Reading the interface of a minibinder for UPF0235 protein F4Y49_07745

The target is UPF0235 protein F4Y49_07745, with this sequence: MNLDIRVQPRASRNSVEIGGDGTVRVRVTTPPDRGKANDAVVKLLAKRLGISRSAVRIVRGHTSRSKVVRISGMDREDAIRLIRGA

The starting design is a helical minibinder of 67 residues: SEKDKLWDKFVKVYDEYEDRYEKEGRSELVKRADEIFDKFMEAYVEKDYEEMLEYLEELKEFVEENQ

The predicted pose of the binder on its target:
Amino acid sequence: MNLDIRVQPRASRNSVEIGGDGTVRVRVTTPPDRGKANDAVVKLLAKRLGISRSAVRIVRGHTSRSKVVRISGMDREDAIRLIRGA
Amino acid sequence: SEKDKLWDKFVKVYDEYEDRYEKEGRSELVKRADEIFDKFMEAYVEKDYEEMLEYLEELKEFVEENQ
Repeated sequence: MNLDIRVQPRASRNSVEIGGDGTVRVRVTTPPDRGKANDAVVKLLAKRLGISRSAVRIVRGHTSRSKVVRISGMDREDAIRLIRGA
Repeated sequence: SEKDKLWDKFVKVYDEYEDRYEKEGRSELVKRADEIFDKFMEAYVEKDYEEMLEYLEELKEFVEENQ
């Protein structure tokens, strides 16, 4: 399934949260270097969802704060529940 | 670095007001603040310190007007 996210690089802490508009917001402490920040996003989402990194792939928006992430082996309802309930 | 200091200043203002607007249910204002952030990040990546300052001031004015 595909998940739309907003990324804040060079944040004070790592986090995954859902905003009031339903947007999944991802904070990473890594600077906005395309390769490093994107790797940190994949790592943080995989950890939050309890799945392997290979199940999380950025498929759109590699150079944008707005990204689309493909998550394999988990549906949207389960992913959102884990992000909210963790 | 000087661009990192500007980033930290921007994020300090942004985080305070994004959190406030979220708690108040003012998603429109969060969206508008995000648009300023997008421009600020482009200036940061391009190392355009004058544009970074402009967008920092734009954010400050925006939040002052929408307290």

The site is rich in arginine. The target's strands supply Arg6, Gln8, Pro9, Gly19, Arg25 and Arg27, and its loops add Arg10, Gly20, Asp21, Pro32, Asp33 and the stretch from Thr63 to Arg65. The binder meets this surface with its first two helices.

Nothing here is measured: the structures are computed, and the effect of each change is inferred from those models. Each round makes one or more substitutions in the incumbent, the best binder design so far.

Does the combination of D4L, V11H, R20K and M41E leave binding intact? No, it is predicted to impair binding, and the starting design stays. There, the binder's Asp4 rests against target Arg10, and its Met41, in the second helix, lies against target Pro9, Pro32 and Arg65. The variant cannot be placed reliably. A charged glutamate may suit the proline rings poorly, but any of the substitutions could contribute.

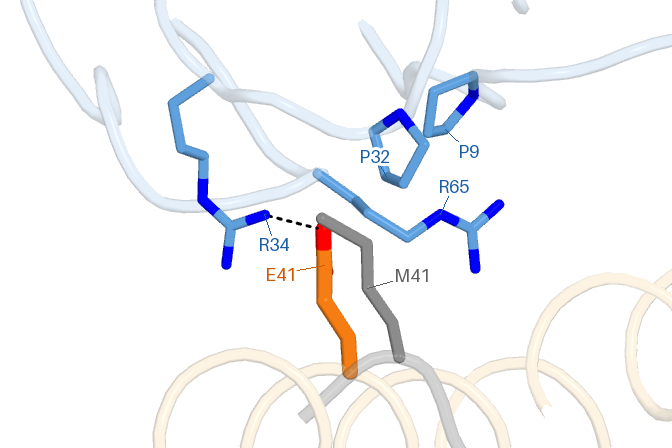
M41E is shown with the old side chain in gray, the new one in orange, and target Pro9, Pro32, Arg34 and Arg65 in blue. The close-ups each come from a single predicted structure, whose polar contacts are dashed; some don't hold up in repeat predictions, and the text doesn't count them.

How do S27H and F37Y affect the binder's recognition of the target? Predicted recognition suffers, so both are dropped. In the binder's second helix, Ser27 only grazes target Gly20 and Asp21, while Phe37 sits against target Gln8 and Arg65. Tyrosine's extra hydroxyl might be hard to accommodate, though the variant gives no dependable structure in which to check.

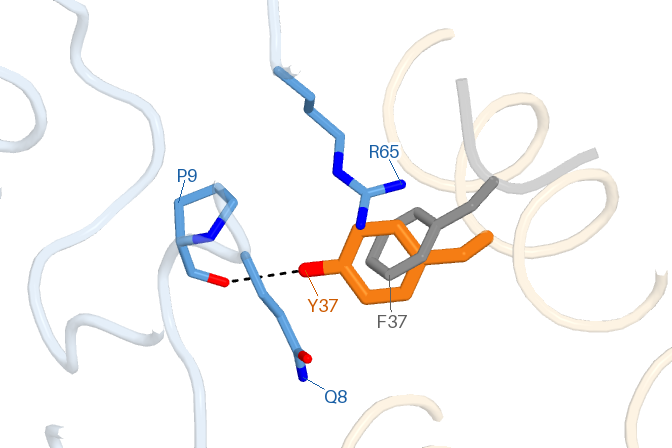
F37Y is shown beside target Gln8, Pro9 and Arg65.

Do E18R, S27A, D34S and F37E damage the interface? Yes, binding is expected to suffer, and the incumbent stands. Its Glu18 forms a salt bridge with target Arg27, and its Asp34 pairs with target Arg6, Arg25 and Arg65. The variant, whose placement is uncertain, reverses the first charge, removes the second and loses the ring at position 37. Each is a plausible cost against so many arginines.

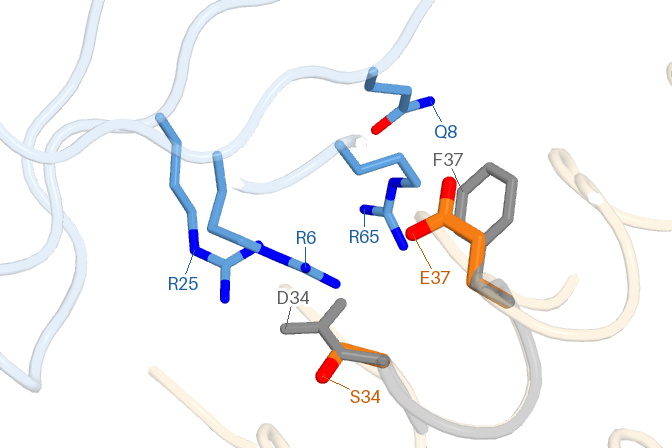
D34S and F37E are laid onto the earlier design's pose, near target Arg6, Gln8, Arg25 and Arg65.

What happens if we go with V11S, E18Q, S27P and D34E? Predicted binding gets weaker, and none is kept. No trustworthy pose emerges, so we can only reason from chemistry. Glutamine lacks the charge that binder Glu18 offers target Arg27, proline may disturb the second helix, and a longer acid at position 34 may fit the target's arginines less well.

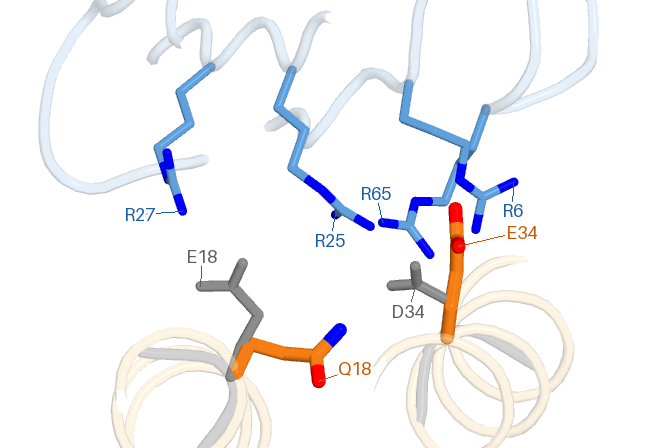
D34E and E18Q are laid onto the earlier design's pose, near target Arg6, Arg25, Arg27 and Arg65.

How does the E22D variant bind compared with the incumbent? It is predicted to bind more tightly, and it takes over. Binder Glu22, late in the first helix, touches target Gly19 and hydrogen-bonds to the backbone of target Gly20. Aspartate keeps that bond with a side chain one carbon shorter. Perhaps it gives up less freedom on binding, although it also sits near the like charge of target Asp21, and the contacts show no obvious gain.

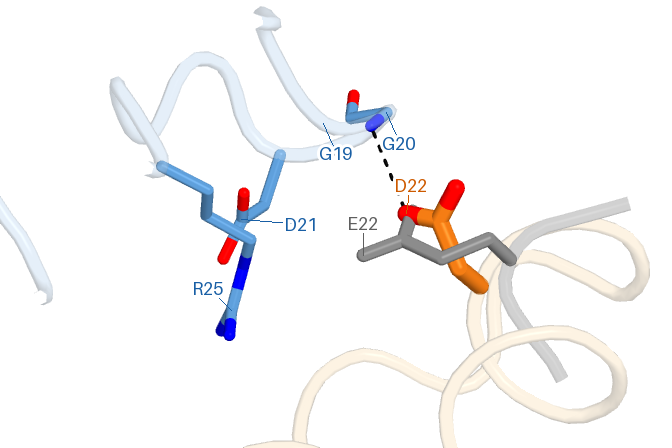
E22D is shown with target Gly19, Gly20, Asp21 and Arg25.

Should we expect D8E and Y14Q to leave binding intact, or change it? The prediction is a change for the worse, and the pair is discarded. In the first helix, binder Asp8 pairs with target Arg10, and binder Tyr14 hydrogen-bonds to target Arg25. The new contacts are unknown, but glutamine may fall short of tyrosine's reach, or the longer acid may misplace its charge.

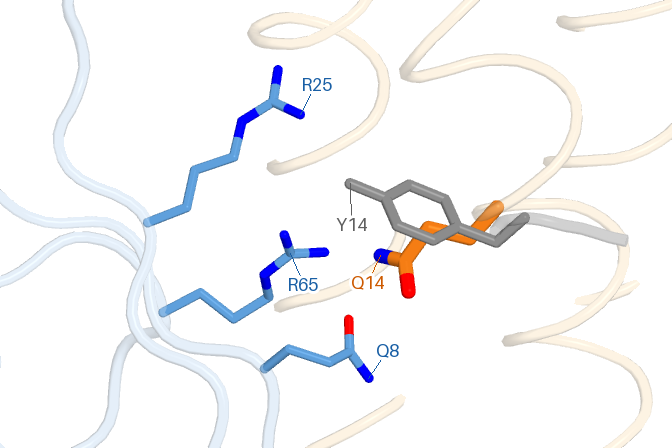
Y14Q is shown near target Gln8, Arg25 and Arg65.

Is binding left intact by D4E, D22E, E28D and M41Q? No, modelled binding is impaired, so the incumbent remains. This set undoes the favorable shortening at binder position 22 and puts a polar amide where methionine meets target Pro9 and Pro32. Either could matter, but the variant has no reliable pose to help separate the causes.

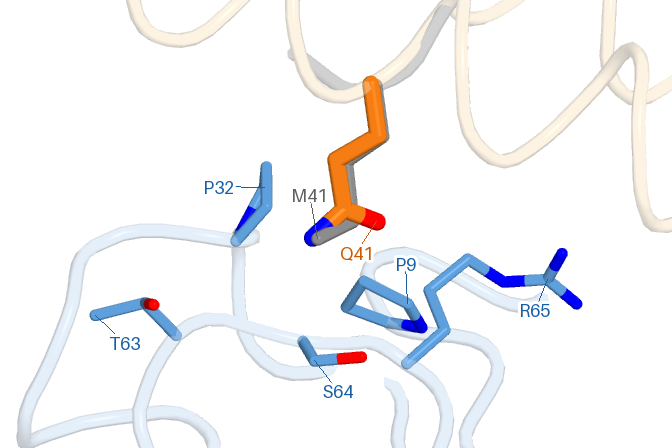
M41Q is shown among target Pro9, Pro32, Thr63, Ser64 and Arg65.

What do W7F and V30I do to recognition of the target? Predicted recognition suffers badly, and neither is carried forward. Binder Trp7, in the first helix, lies against target Pro9, Arg10 and Pro32, while binder Val30, in the second, just brushes target Arg25. One side chain shrinks and the other grows. With the variant's placement unresolved, the contacts do not say which is responsible.

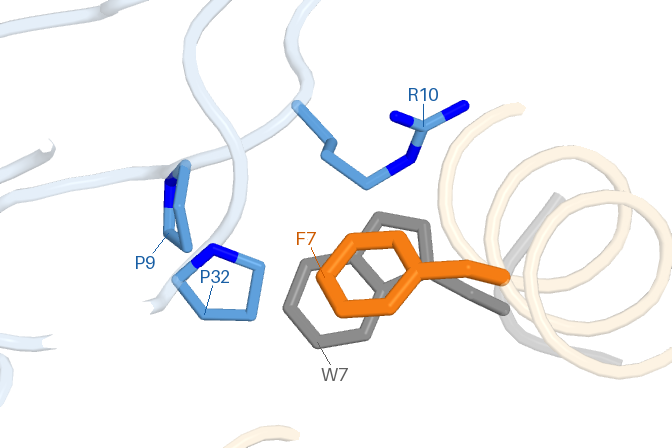
W7F is shown against target Pro9, Arg10 and Pro32.

Would S27N and F37L harm the interface? Yes, binding likely suffers in the model, and the incumbent holds. Binder Ser27 hardly reaches target Asp21, so suspicion falls on binder Phe37, which meets target Gln8 and Arg65. Tyrosine and leucine have both appeared here in variants that cannot be placed with confidence. That suggests a preference for a plain, flat ring, although neither is tested alone.

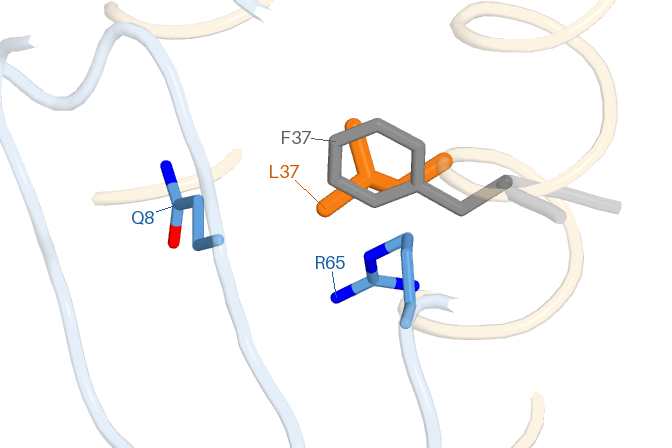
F37L is shown beside target Gln8 and Arg65.

What becomes of binding with S27H and M41F? It is predicted to improve, and this variant becomes the incumbent. Binder His27 settles against target Gly20 and Asp21, where serine made only glancing contact. Binder Phe41 meets target Pro32 and Arg65, though it lacks methionine's contact with target Pro9. Aromatic rings generally lie well against proline and arginine, but the credit belongs to the pair. The result also hints that F37Y was the problem when S27H first appeared.

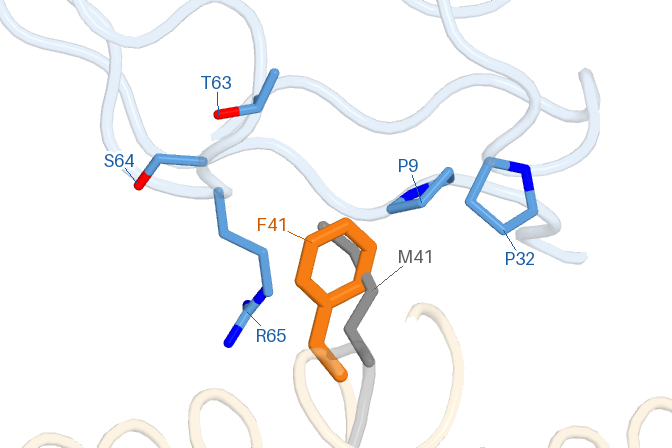
M41F is shown among target Pro9, Pro32, Thr63, Ser64 and Arg65.

How does D22S compare with the incumbent? It binds more weakly in the prediction and is set aside. In this incumbent, binder Asp22 touches target Gly19 and hydrogen-bonds to the backbone of target Gly20, which serine only skims. Because the substitution comes alone, we can reasonably infer that this hold on the loop is useful and that serine is too short to keep it.

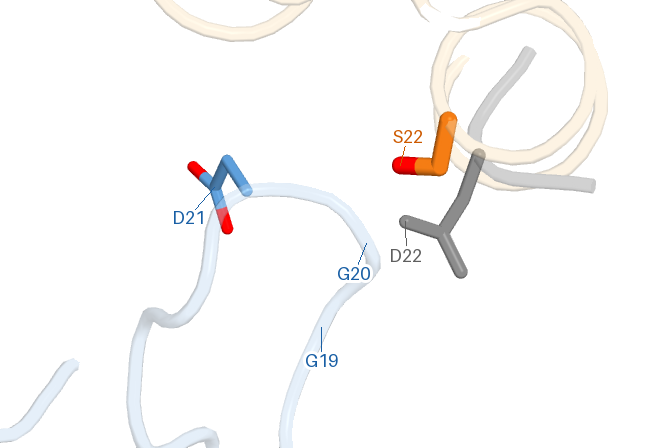
D22S is shown with target Gly19, Gly20 and Asp21.

Should D4E, E18I, H27P and F41E preserve binding, or change it? They change predicted binding greatly for the worse, and all are dropped. The variant has no credible pose. Isoleucine cannot replace the salt bridges from binder Glu18 to target Arg25 and Arg27, and the rings of binder His27 and Phe41 disappear too, so several parts of the interface probably suffer together.

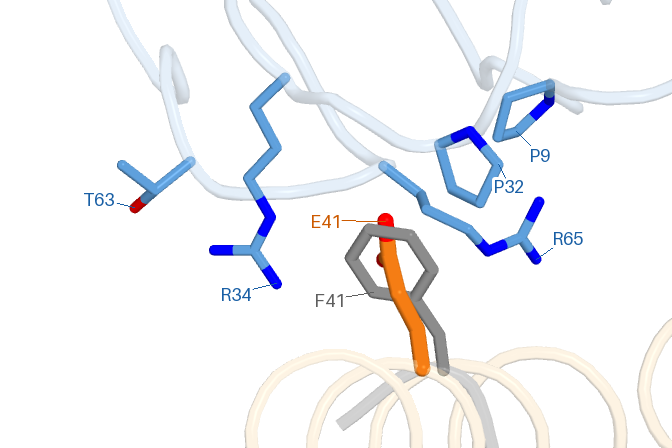
F41E is shown near target Pro9, Pro32, Arg34, Thr63 and Arg65.

Do D19K and E42Q leave binding intact? Yes, and they improve predicted binding greatly, so both join the incumbent. Binder position 19 has no lasting contact with the target before or after. Binder Gln42 gains only a light touch on target Thr63, and its neighbor Phe41 now meets target Ser64. These contacts hardly explain so large a gain. Removing acids may ease repulsion within a very acidic binder, but that is conjecture.

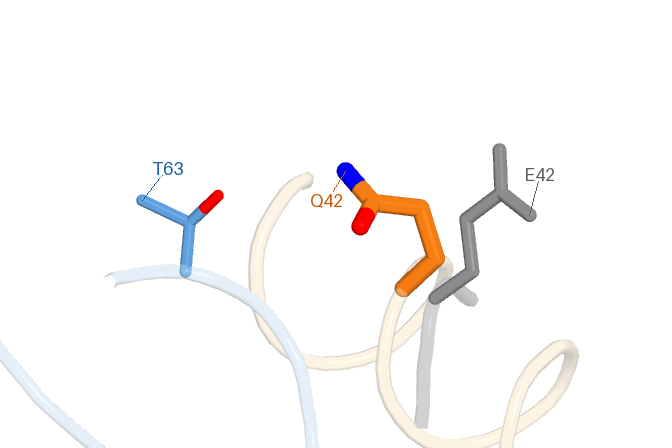
E42Q is shown beside target Thr63.

How is recognition affected by D4L, V11N, E51K and V63A? Predicted recognition improves, and the whole set is kept. Where binder Val11 scarcely reaches target Gln8, asparagine hydrogen-bonds to that residue and to the backbone of target Pro9 and Arg10. Binder Leu4 keeps the contact with target Arg10, adds a backbone hydrogen bond to it and reaches target Pro32. Elsewhere, binder Tyr44 gains a hydrogen bond to target Asp33, while binder Asp22 leaves target Gly19. Positions 51 and 63, in the binder's third helix, make no steady contact, so the first-helix changes are the likelier contributors, though neither is isolated.

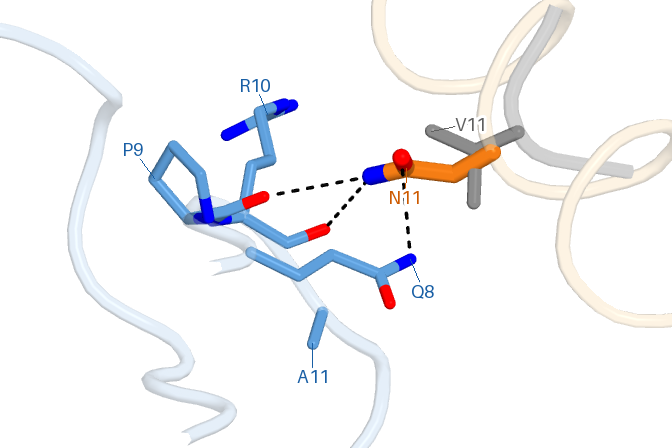
V11N is shown with target Gln8, Pro9, Arg10 and Ala11.

Does Y21W damage the interface? No, predicted binding holds at about the same level, and the incumbent keeps its tyrosine. Neither ring at this first-helix position makes steady contact with the target, which probably explains the indifference.

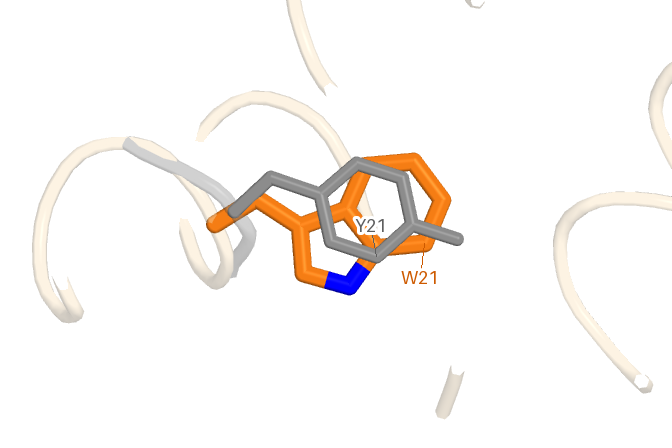
Y21W is shown with no target residue close enough to be drawn.

What happens with L4D, D22G, D34S and D38N? Predicted binding gets far weaker, and the set is rejected. In the incumbent, Asp34 and Asp38 sit a helical turn apart, and both form salt bridges with target Arg6 and Arg65. The variant neutralizes this acidic patch and also replaces the side chains that meet target Pro32 from position 4 and target Gly20 from position 22. It cannot be placed reliably, and the losses may well add up.

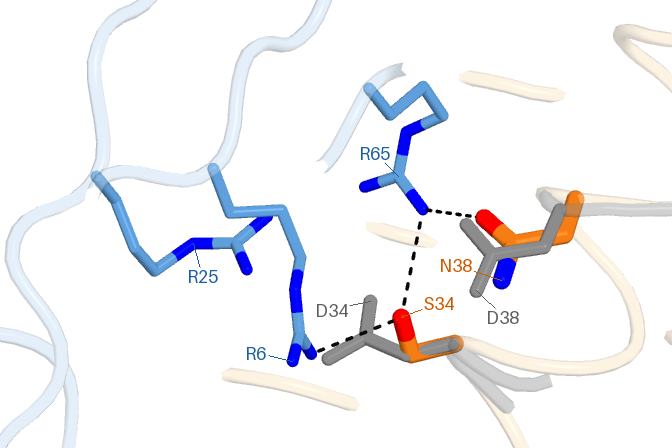
D34S and D38N are shown with target Arg6, Arg25 and Arg65.

How does H27P alone compare with the incumbent? It is modelled to bind far more weakly, so histidine stays. Binder His27 lies against target Gly20 and Asp21, whereas proline only grazes the latter. Binder Glu18 also loses its salt bridge to target Arg25, and binder Asp34 comes close to the like charge of target Asp21. Proline restricts the backbone and lacks an amide hydrogen, so it may shift the second helix as well as give up local contact.

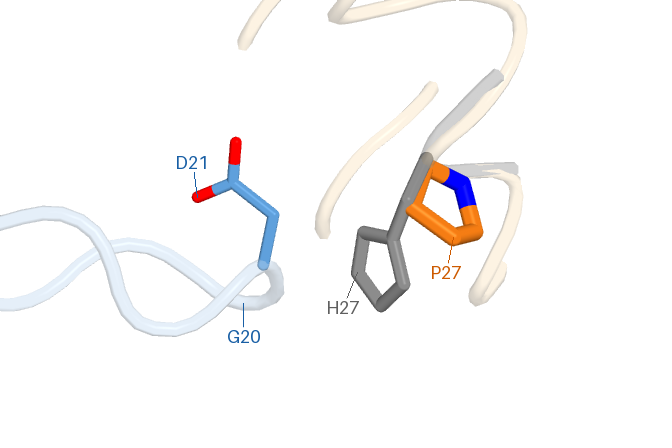
H27P is shown beside target Gly20 and Asp21.

Should we expect W7F alone to leave binding intact, or change it? It changes predicted binding for the better and is adopted. Binder Trp7 by now meets target Pro9 and Pro32, and phenylalanine reaches target Arg10 as well. The smaller ring may fit more neatly, even though binder Leu4 loses its backbone hydrogen bond and binder Phe41 leaves target Thr63. The earlier loss with W7F could therefore reflect V30I or the different neighbors at the time, including binder Asp4 and Val11.

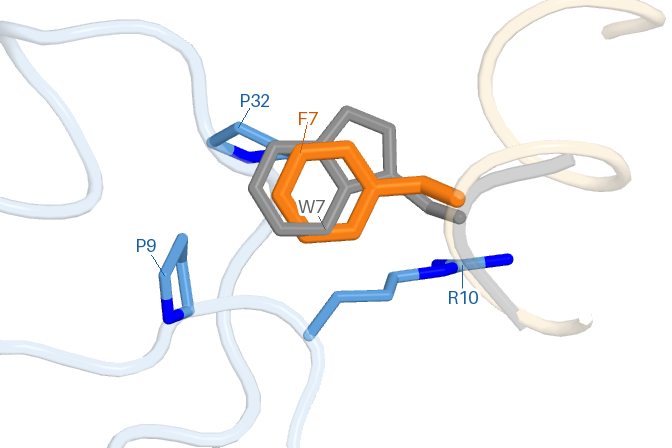
W7F is shown with target Pro9, Arg10 and Pro32.

Do L4A, F41P, Q42R and Y44F leave binding intact? No, they are predicted to impair it severely, and none is kept. Binder Ala4 only brushes target Arg10, and binder Arg42 finds no steady partner. Proline at position 41 meets target Pro32 and Arg65 but gives up target Pro9 and Ser64, and it may bend the helix. Binder Phe44 touches target Arg10 and Pro32 but lacks the hydroxyl that bonds to target Asp33. A new contact between binder Val45 and target Pro32 evidently does not compensate.

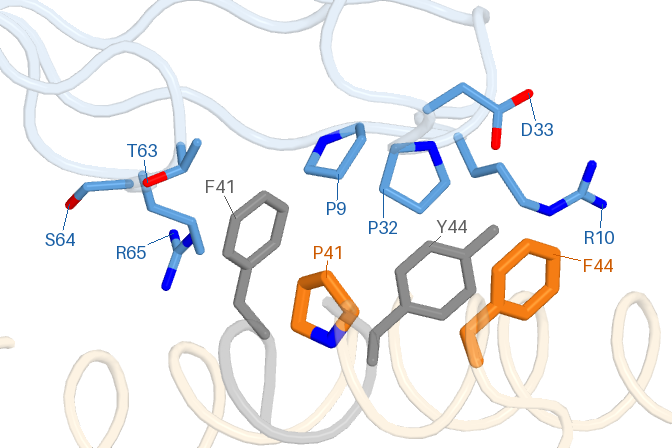
F41P and Y44F are shown with target Pro9, Arg10, Pro32, Asp33, Ser64 and Arg65.

The best design overall carries D4L, W7F, V11N, D19K, E22D, S27H, M41F, E42Q, E51K and V63A. Its interface is modelled with confidence, and it is predicted to bind far better than the starting design.

Its sequence is: SEKLKLFDKFNKVYDEYEKRYDKEGRHELVKRADEIFDKFFQAYVEKDYEKMLEYLEELKEFAEENQ

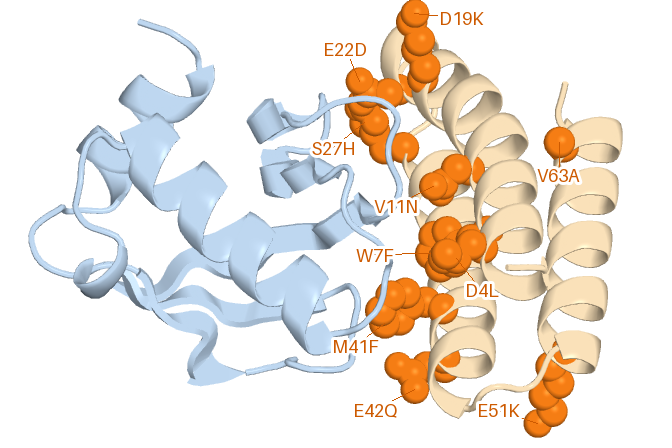
The whole final complex is shown with the target in pale blue, the binder in pale orange and the side chains that differ from the start as orange spheres.

Against this target, the predictions favor acids placed where they meet arginines: binder Asp8 against target Arg10, binder Glu18 against target Arg25 and Arg27, and binder Asp34 and Asp38 against target Arg6 and Arg65. Support for these comes from contacts and grouped substitutions. Negative charge does not seem to help everywhere, since replacing the acids at binder positions 19 and 42 together brings a large predicted gain.

Around target Pro9, Arg10, Pro32 and Arg65, the models favor nonpolar and aromatic side chains, namely binder Leu4, Phe7, Phe37, Phe41 and Tyr44, the last also bonding to target Asp33. They favor hydrogen-bonding partners for target Gln8, supplied by binder Asn11 and Asp15, and for target Arg25, supplied by binder Tyr14. At the target's Gly20 loop, single substitutions support aspartate over glutamate or serine at binder position 22, and histidine over proline at 27. The predictions argue against prolines in the second helix, against acids or amides in place of the rings at 37 and 41, and against removing the acids that face the target's arginines.